The target is NADH dehydrogenase [ubiquinone] 1 alpha subcomplex subunit 2.

Target sequence: MAAAAVVRGIGSNLSKHLREVRLHLCQRSAASQGTRDFIEQHYVTLKKANPEFPILIRECSGVQSTLWARYGFGKEHSVSLDNMNVDQVAKALESVVNAKP

Starting minibinder sequence: GILRIDFWVEKKEYFLYFDLDTGNFYFKEDGKKKEKISFKEFIKLFNKISKIPGIKIDITLIN

The two are predicted to dock like this:
């Protein structure tokens, strides 16, 4: 499914179960390209639909691309985004948005 | 931006908000409506909730 459609489906629902999302990525690596593309193409749409939800971007040289989801009561889960394209990154986000902790 | 303070213990979770752009304060208990509060009530709630035994606190700046 195309990333834009996934992002539209998420809409304003980022905070349903989540308290925070962090995206860790490398600024330059090929393995993080899908994550960088996702941020460039869809971050603003997500932020506008979820203005009070923290979406944190952590860029660091040489790091694996990782989606960190924080739920209530401090519970966290991570998903590797390495070598994913933009559509796969969108689906990973959708998965953590819909997951129940 | 908005400063959000998350508090949790056992099965209870609370949020205090300070909207840096408007100067407004809010309080939310998990499962209940977010309500606008005064600065005085914000301080009172912060002090009360932060003293709960076992309370965990996390602070996030939302841009």
């Amino acid at each position: 499914m195309a990333a834009a459609a996934v992002v539209r489906g998420i809409g304003s629902n980022l905070s349903k179960h989540l308290r925070e999302v962090r995206l860790h990525l490398c600024q330059r690596s090929a393995a993080s390209q899908g994550t960088r593309d996702f941020i460039e193409q869809h971050y603003v749409t997500l932020k506008k639909a979820n203005p009070e939800f923290p979406i944190l971007i952590r860029e660091c040289s040489g790091v694996q691309s990782t989606l960190w989801a924080r739920y209530g009561f401090g519970k966290e889960h991570s998903v590797s985004l390495d070598n994913m394209n933009v559509d796969q990154v969108a689906k990973a986000l959708e998965s953590v948005v819909n997951a129940k902790p | 931006g908005i400063l959000r303070i998350d508090f949790w213990v056992e099965k209870k979770e609370y949020f205090l908000y300070f909207d840096l752009d408007t100067g407004n304060f809010y309080f939310k208990e998990d499962g209940k409506k977010k309500e606008k509060i005064s600065f005085k009530e914000f301080i009172k709630l912060f002090n009360k909730i932060s003293k709960i035994p076992g309370i965990k606190i996390d602070i996030t700046l939302i841009n």

All structures and outcomes here are computed rather than measured, with each mutation's effect inferred from the predicted interface.

What happens when D6W and F15Q are made together? Asp6, on the binder's first strand, forms a salt bridge with target Arg70, and Phe15, on its second strand, rests against target Arg19.

Result: The mutant is predicted to bind worse than the starting design, which is kept. It cannot be placed reliably on the target. Losing a charge pair or losing an aromatic surface beside the arginine could each explain this, but the two effects cannot be separated.

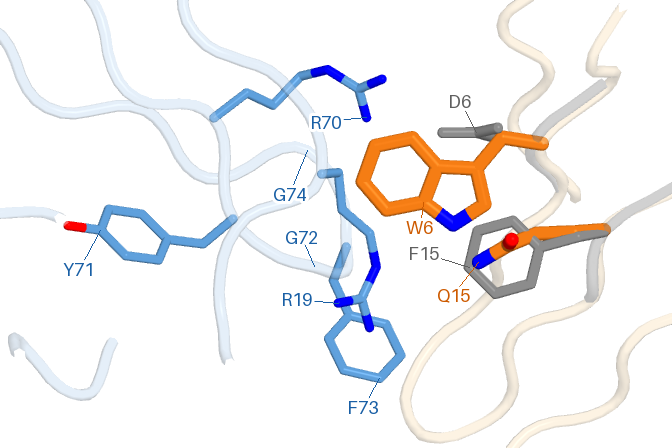
D6W and F15Q laid onto the earlier design's pose, with old side chains in gray, new ones in orange, and target residues, including Arg19 and Arg70, in blue. Each close-up shows one of several predicted models, with close polar atoms joined by dashes; the description keeps to bonds found in a majority of the models.

What does E10M do? Glu10 sits in a binder loop and only grazes target Phe73.

Result: The mutation is predicted to be neutral and is not adopted. Met10 makes the same marginal contact, so this position probably lies too far out for a hydrophobic side chain to gain much from the ring.

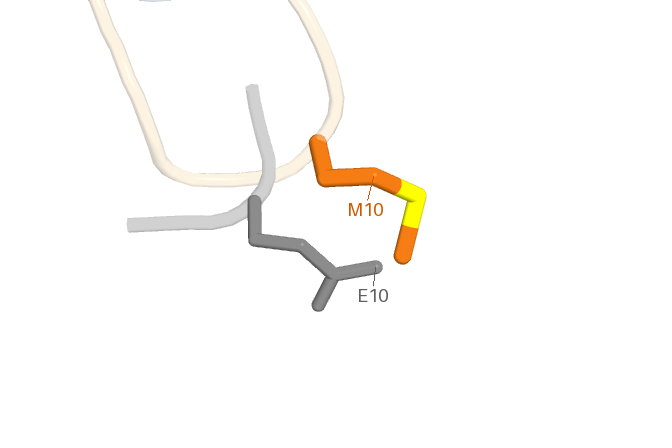
E10M, with no target residue near enough to be drawn.

How does E13Y fare? Glu13, on the binder's second strand, forms a salt bridge with target Arg19 and lies against target Gly72 and Phe73.

Result: Predicted binding is weaker, so Glu13 stays. The mutant has no well-defined binding position. Tyrosine cannot balance the arginine's charge, and its ring may fit poorly in the space the glutamate occupies.

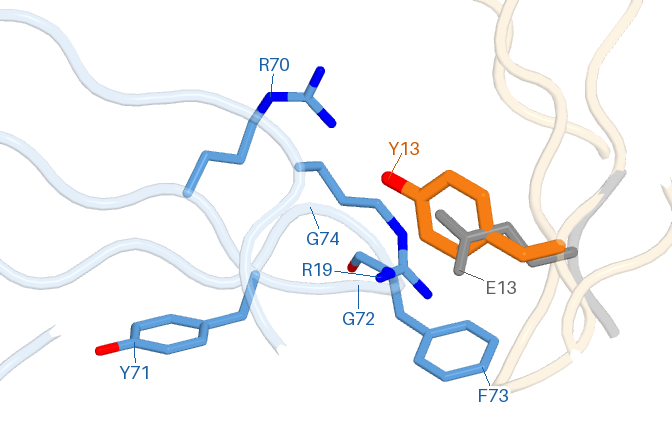
E13Y laid onto the earlier pose, with target Arg19 and the stretch from Arg70 to Gly74.

What follows from reversing a charge with D58R? Asp58, on the binder's fourth strand, makes a salt bridge with target Arg70 and also lies near the like charge of target Glu20.

Result: The mutation is predicted to stabilize the complex greatly, and this mutant becomes the best design so far. Binder Arg58 forms salt bridges with target Glu20 and Glu76 and leans against target Arg70. It also sits near the positive charges of target Arg22 and Arg70, but turning the repulsion from Glu20 into attraction, and reaching Glu76, apparently outweighs that cost. A salt bridge is best judged together with all the charges around it.

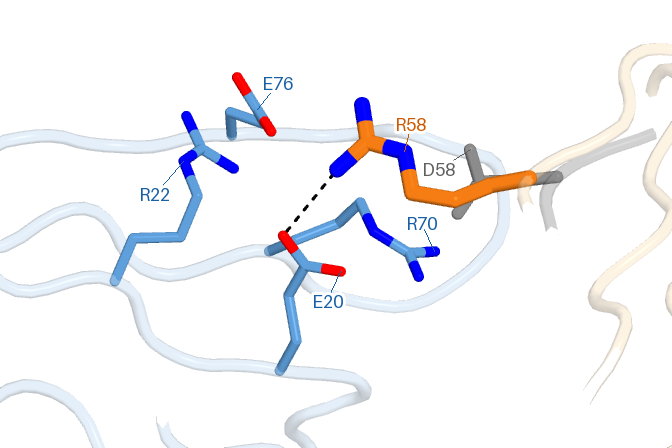
D58R with target Glu20, Arg22, Arg70 and Glu76.

With D58R in place, what is the effect of D6Q plus E13Y? Binder Asp6 pairs with target Arg70. Binder Glu13 pairs with target Arg19, lies against that residue, Gly72 and Phe73, and hydrogen bonds to the Phe73 backbone.

Result: The pair is predicted to be strongly deleterious and is dropped. No dependable arrangement of the complex emerges. Both mutations take an acidic partner away from a target arginine, which is the likely cause, although the share due to D6Q is unclear.

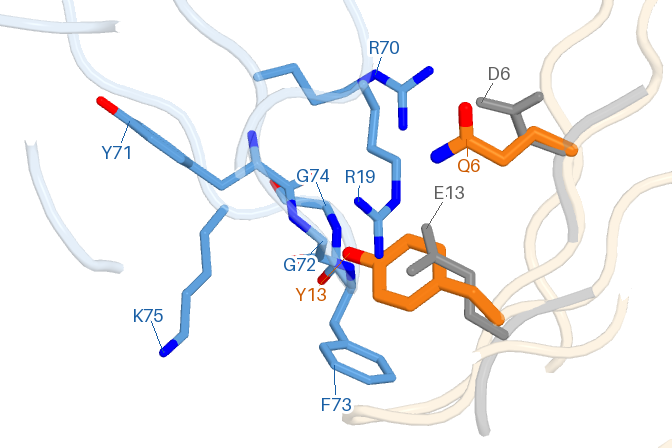
D6Q and E13Y laid onto the earlier pose, with target residues including Arg19, Arg70 and Phe73.

Do I2L and K11E together alter the prediction? Ile2, on the binder's first strand, contacts target Glu52, while Lys11, in a binder loop, just brushes target Phe73.

Result: Predicted binding is about the same as for the best design so far, and neither mutation is retained. Leu2 still meets Glu52, and Glu11 remains at the fringe of Phe73. One swap is conservative and the other peripheral, which may be why even a charge reversal is tolerated.

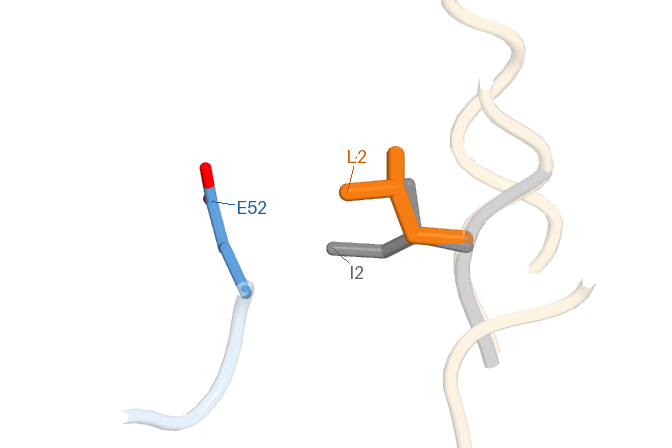
I2L with target Glu52.

What about K34N? Lys34 reaches from a binder loop to form a salt bridge with target Glu52.

Result: This mutant is predicted to bind far worse and is set aside. Asn34 makes no lasting contact with the target. Being shorter and uncharged, asparagine cannot replace the salt bridge, which suggests that this loop interaction matters a great deal.

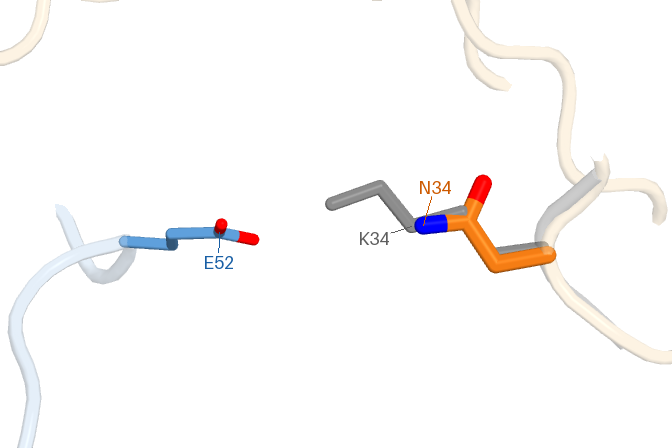
K34N with target Glu52.

How does the complex respond to D6W with W8E? Both sites are on the binder's first strand, where Asp6 pairs with target Arg70 and Trp8 lies against target Phe73 and Gly74.

Result: The combination is predicted to destabilize the complex severely and is not carried forward. The binder's placement becomes uncertain. The strand still carries an acid and a tryptophan at these sites, but in reverse order, so each presumably faces an unsuitable partner. Neither mutation can be blamed individually.

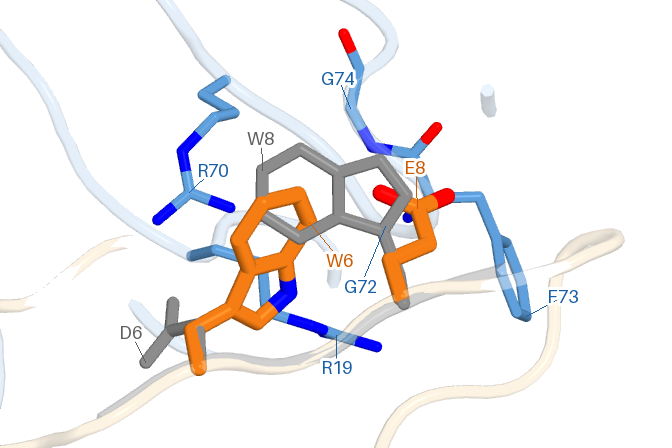
D6W and W8E laid onto the earlier pose, with target Arg19, Arg70, Gly72, Phe73 and Gly74.

What comes of R4M? Arg4, on the binder's first strand, hydrogen bonds to the backbone of target Arg19, rests on target Pro54 and sits near the like charge of target Arg70.

Result: Predicted binding is much weaker, and Arg4 is kept. The mutant yields no trustworthy bound structure. Methionine would remove any repulsion from Arg70, so the outcome suggests that a positive, polar tip at this position is worth more than that relief.

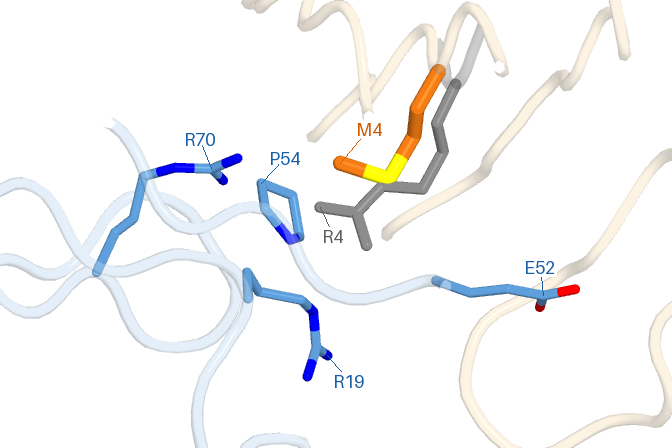
R4M with target Arg19, Glu52, Pro54 and Arg70.

What if a side chain is trimmed, as in E10A? In its binder loop, Glu10 has only a glancing contact with target Phe73.

Result: The change is predicted to be neutral, leaving the best design so far as it is. Ala10 likewise only skims Phe73. With glutamate, methionine and alanine all faring alike, this side chain seems to contribute little.

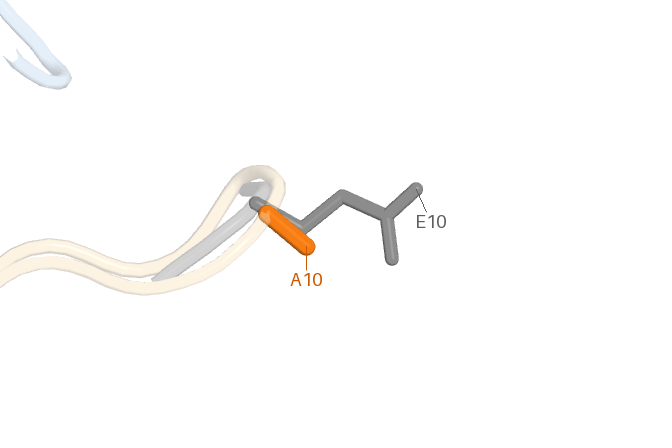
E10A, with no target residue close enough to show.

How do R4Q and W8T behave together? Binder Arg4 contacts target Pro54 and the backbone of target Arg19, close to target Arg70, and binder Trp8 covers target Phe73 and Gly74.

Result: The double mutant is predicted to bind much worse and is discarded. Where it would sit is unresolved. Glutamine is polar but has no charge, and threonine offers far less packing surface than tryptophan, so either loss, or both, could be responsible.

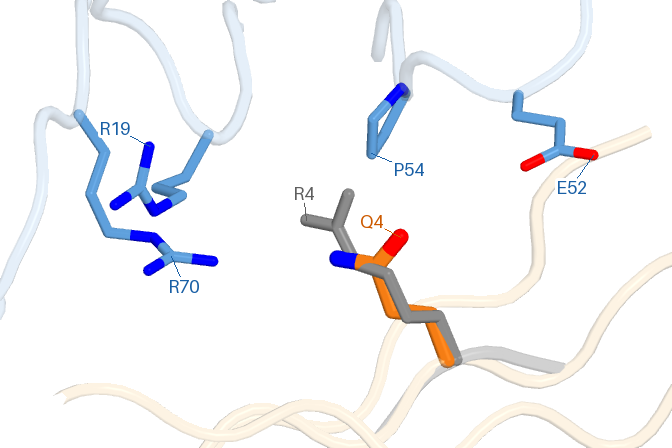
R4Q laid onto the earlier pose, with target Arg19, Glu52, Pro54 and Arg70.

What is the effect of K34H? It puts histidine in the binder loop where Lys34 pairs with target Glu52.

Result: The mutation is predicted to be deleterious, so lysine remains. His34 has no consistent contact with the target. Histidine is shorter than lysine and mostly uncharged at neutral pH, and together with K34N this points to a need for a long, positive side chain facing Glu52.

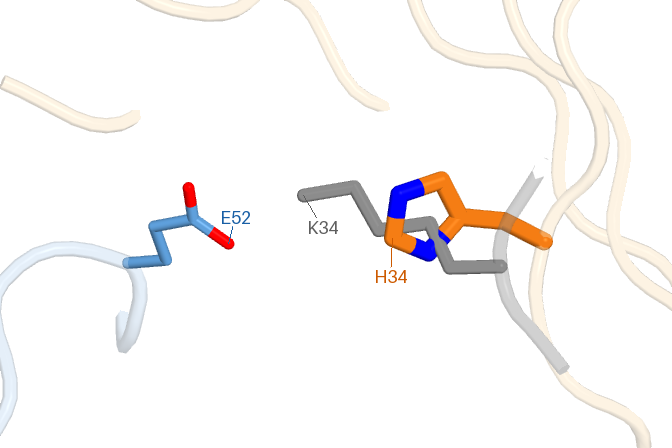
K34H with target Glu52.

Where does E13N leave the design? Binder Glu13 makes a salt bridge to target Arg19 and a hydrogen bond to the backbone of target Phe73, while nestling against both and against target Gly72.

Result: Predicted binding is far weaker, and the mutant is rejected. It settles into no clear position on the target. Asparagine gives up both the negative charge and some length, which probably leaves it unable to engage Arg19 and the Phe73 backbone as glutamate does.

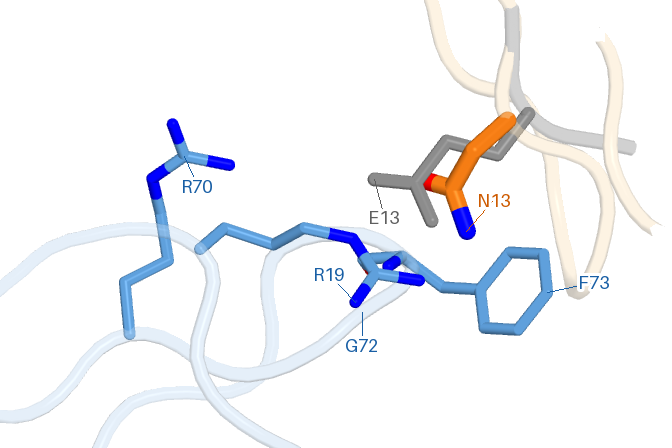
E13N laid onto the earlier pose, with target Arg19, Arg70, Gly72 and Phe73.

What happens when an acid becomes its amide, in D6N? Binder Asp6 forms the first strand's salt bridge with target Arg70.

Result: D6N is predicted to destabilize the complex greatly and is not kept. No bound arrangement can be assigned with confidence. Because asparagine is nearly the same size and shape as aspartate, the negative charge is probably what counts here, in keeping with the double mutants that also lose it.

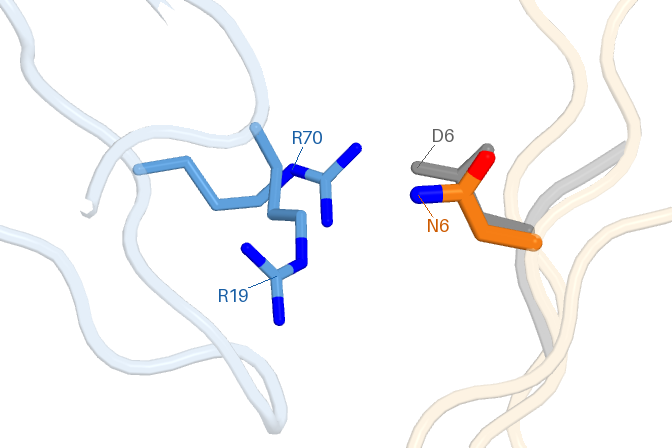
D6N laid onto the earlier pose, with target Arg19 and Arg70.

What do the two loop mutations V9T and D30L do? Binder Val9 has no persistent target contact, and binder Asp30 forms a salt bridge with target Arg19.

Result: The pair is predicted to be beneficial, and both join D58R in the best design so far. Thr9 lightly touches target Phe73, and Leu30 packs against it. Hydrophobic contact with that ring may more than repay the lost salt bridge, especially as Arg19 still has binder Glu13 for a partner. Neither mutation is tested alone, so the gain cannot be assigned to one.

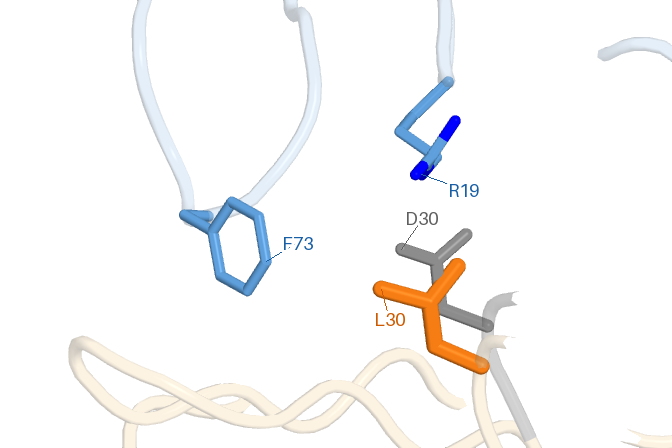
D30L with target Arg19 and Phe73.

How does this updated design take E13D, one acid for another? Binder Glu13 still pairs with target Arg19, lies along target Gly72 and Phe73, and hydrogen bonds to the Phe73 backbone.

Result: The mutant is predicted to bind far worse, so glutamate is retained. Its placement on the target is unreliable. Aspartate keeps the charge but is one methylene shorter, so charge alone seems insufficient. Taken with the tyrosine and asparagine mutants, this suggests that the site depends on glutamate's particular reach and shape.

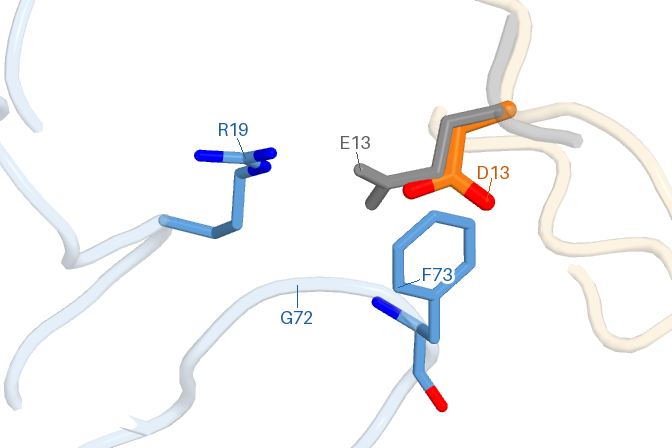
E13D laid onto the earlier pose, with target Arg19, Gly72 and Phe73.

How does it take R4K, one basic residue for another? Binder Arg4 hydrogen bonds to the backbone of target Arg19 and rests on target Pro54, near the positive charge of target Arg70.

Result: Predicted binding is stronger, and R4K is carried forward. Lys4 only grazes target Arg19, Glu52 and Pro54, while elsewhere binder Arg58 gains packing against target Glu20, and binder Ile62 against target Phe53. Lysine's own contacts do not explain the gain. Unlike methionine and glutamine, it preserves a positive charge near Glu52, and its smaller tip may let the rest of the binder settle closer. The backbone hydrogen bond made by Arg4 appears dispensable.

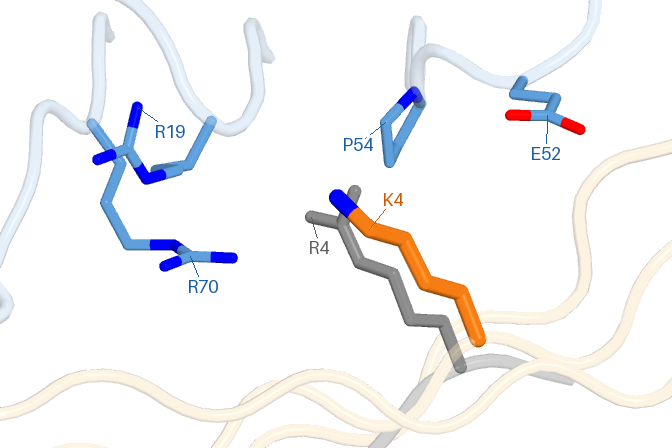
R4K with target Arg19, Glu52, Pro54 and Arg70.

Which design is best overall? It carries R4K, V9T, D30L and D58R, has a confidently modelled interface, and is predicted to bind far better than the starting design.

Final sequence: GILKIDFWTEKKEYFLYFDLDTGNFYFKELGKKKEKISFKEFIKLFNKISKIPGIKIRITLIN

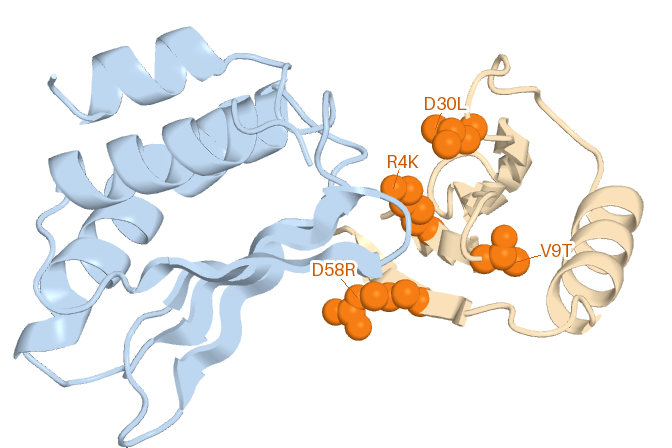
The whole final complex, with the target in pale blue, the binder in pale orange, and side chains that differ from the start as orange spheres.

What does this target want from a binder? The predictions favor precisely placed charges: binder Asp6 opposite target Arg70, binder Glu13 opposite target Arg19, binder Lys34 opposite target Glu52, and binder Arg58 opposite target Glu20. At binder position 4 they favor a positive residue, with lysine preferred to arginine.

Packing surrounds these charges in the favored design. Binder Trp8 and Leu30 meet target Phe73, and binder Phe15 meets target Arg19, although these positions are only changed in double mutants. Binder Thr60 and Ile62 rest on target Pro54, and binder Asn63 makes a backbone hydrogen bond to target Lys47, but their importance is untested. Binder positions 2, 10 and 11 tolerate the substitutions tried.

The predictions argue against removing the charge at binder positions 4, 6, 13 or 34, against shortening Glu13 even to aspartate, and against an acid at binder position 58 beside target Glu20.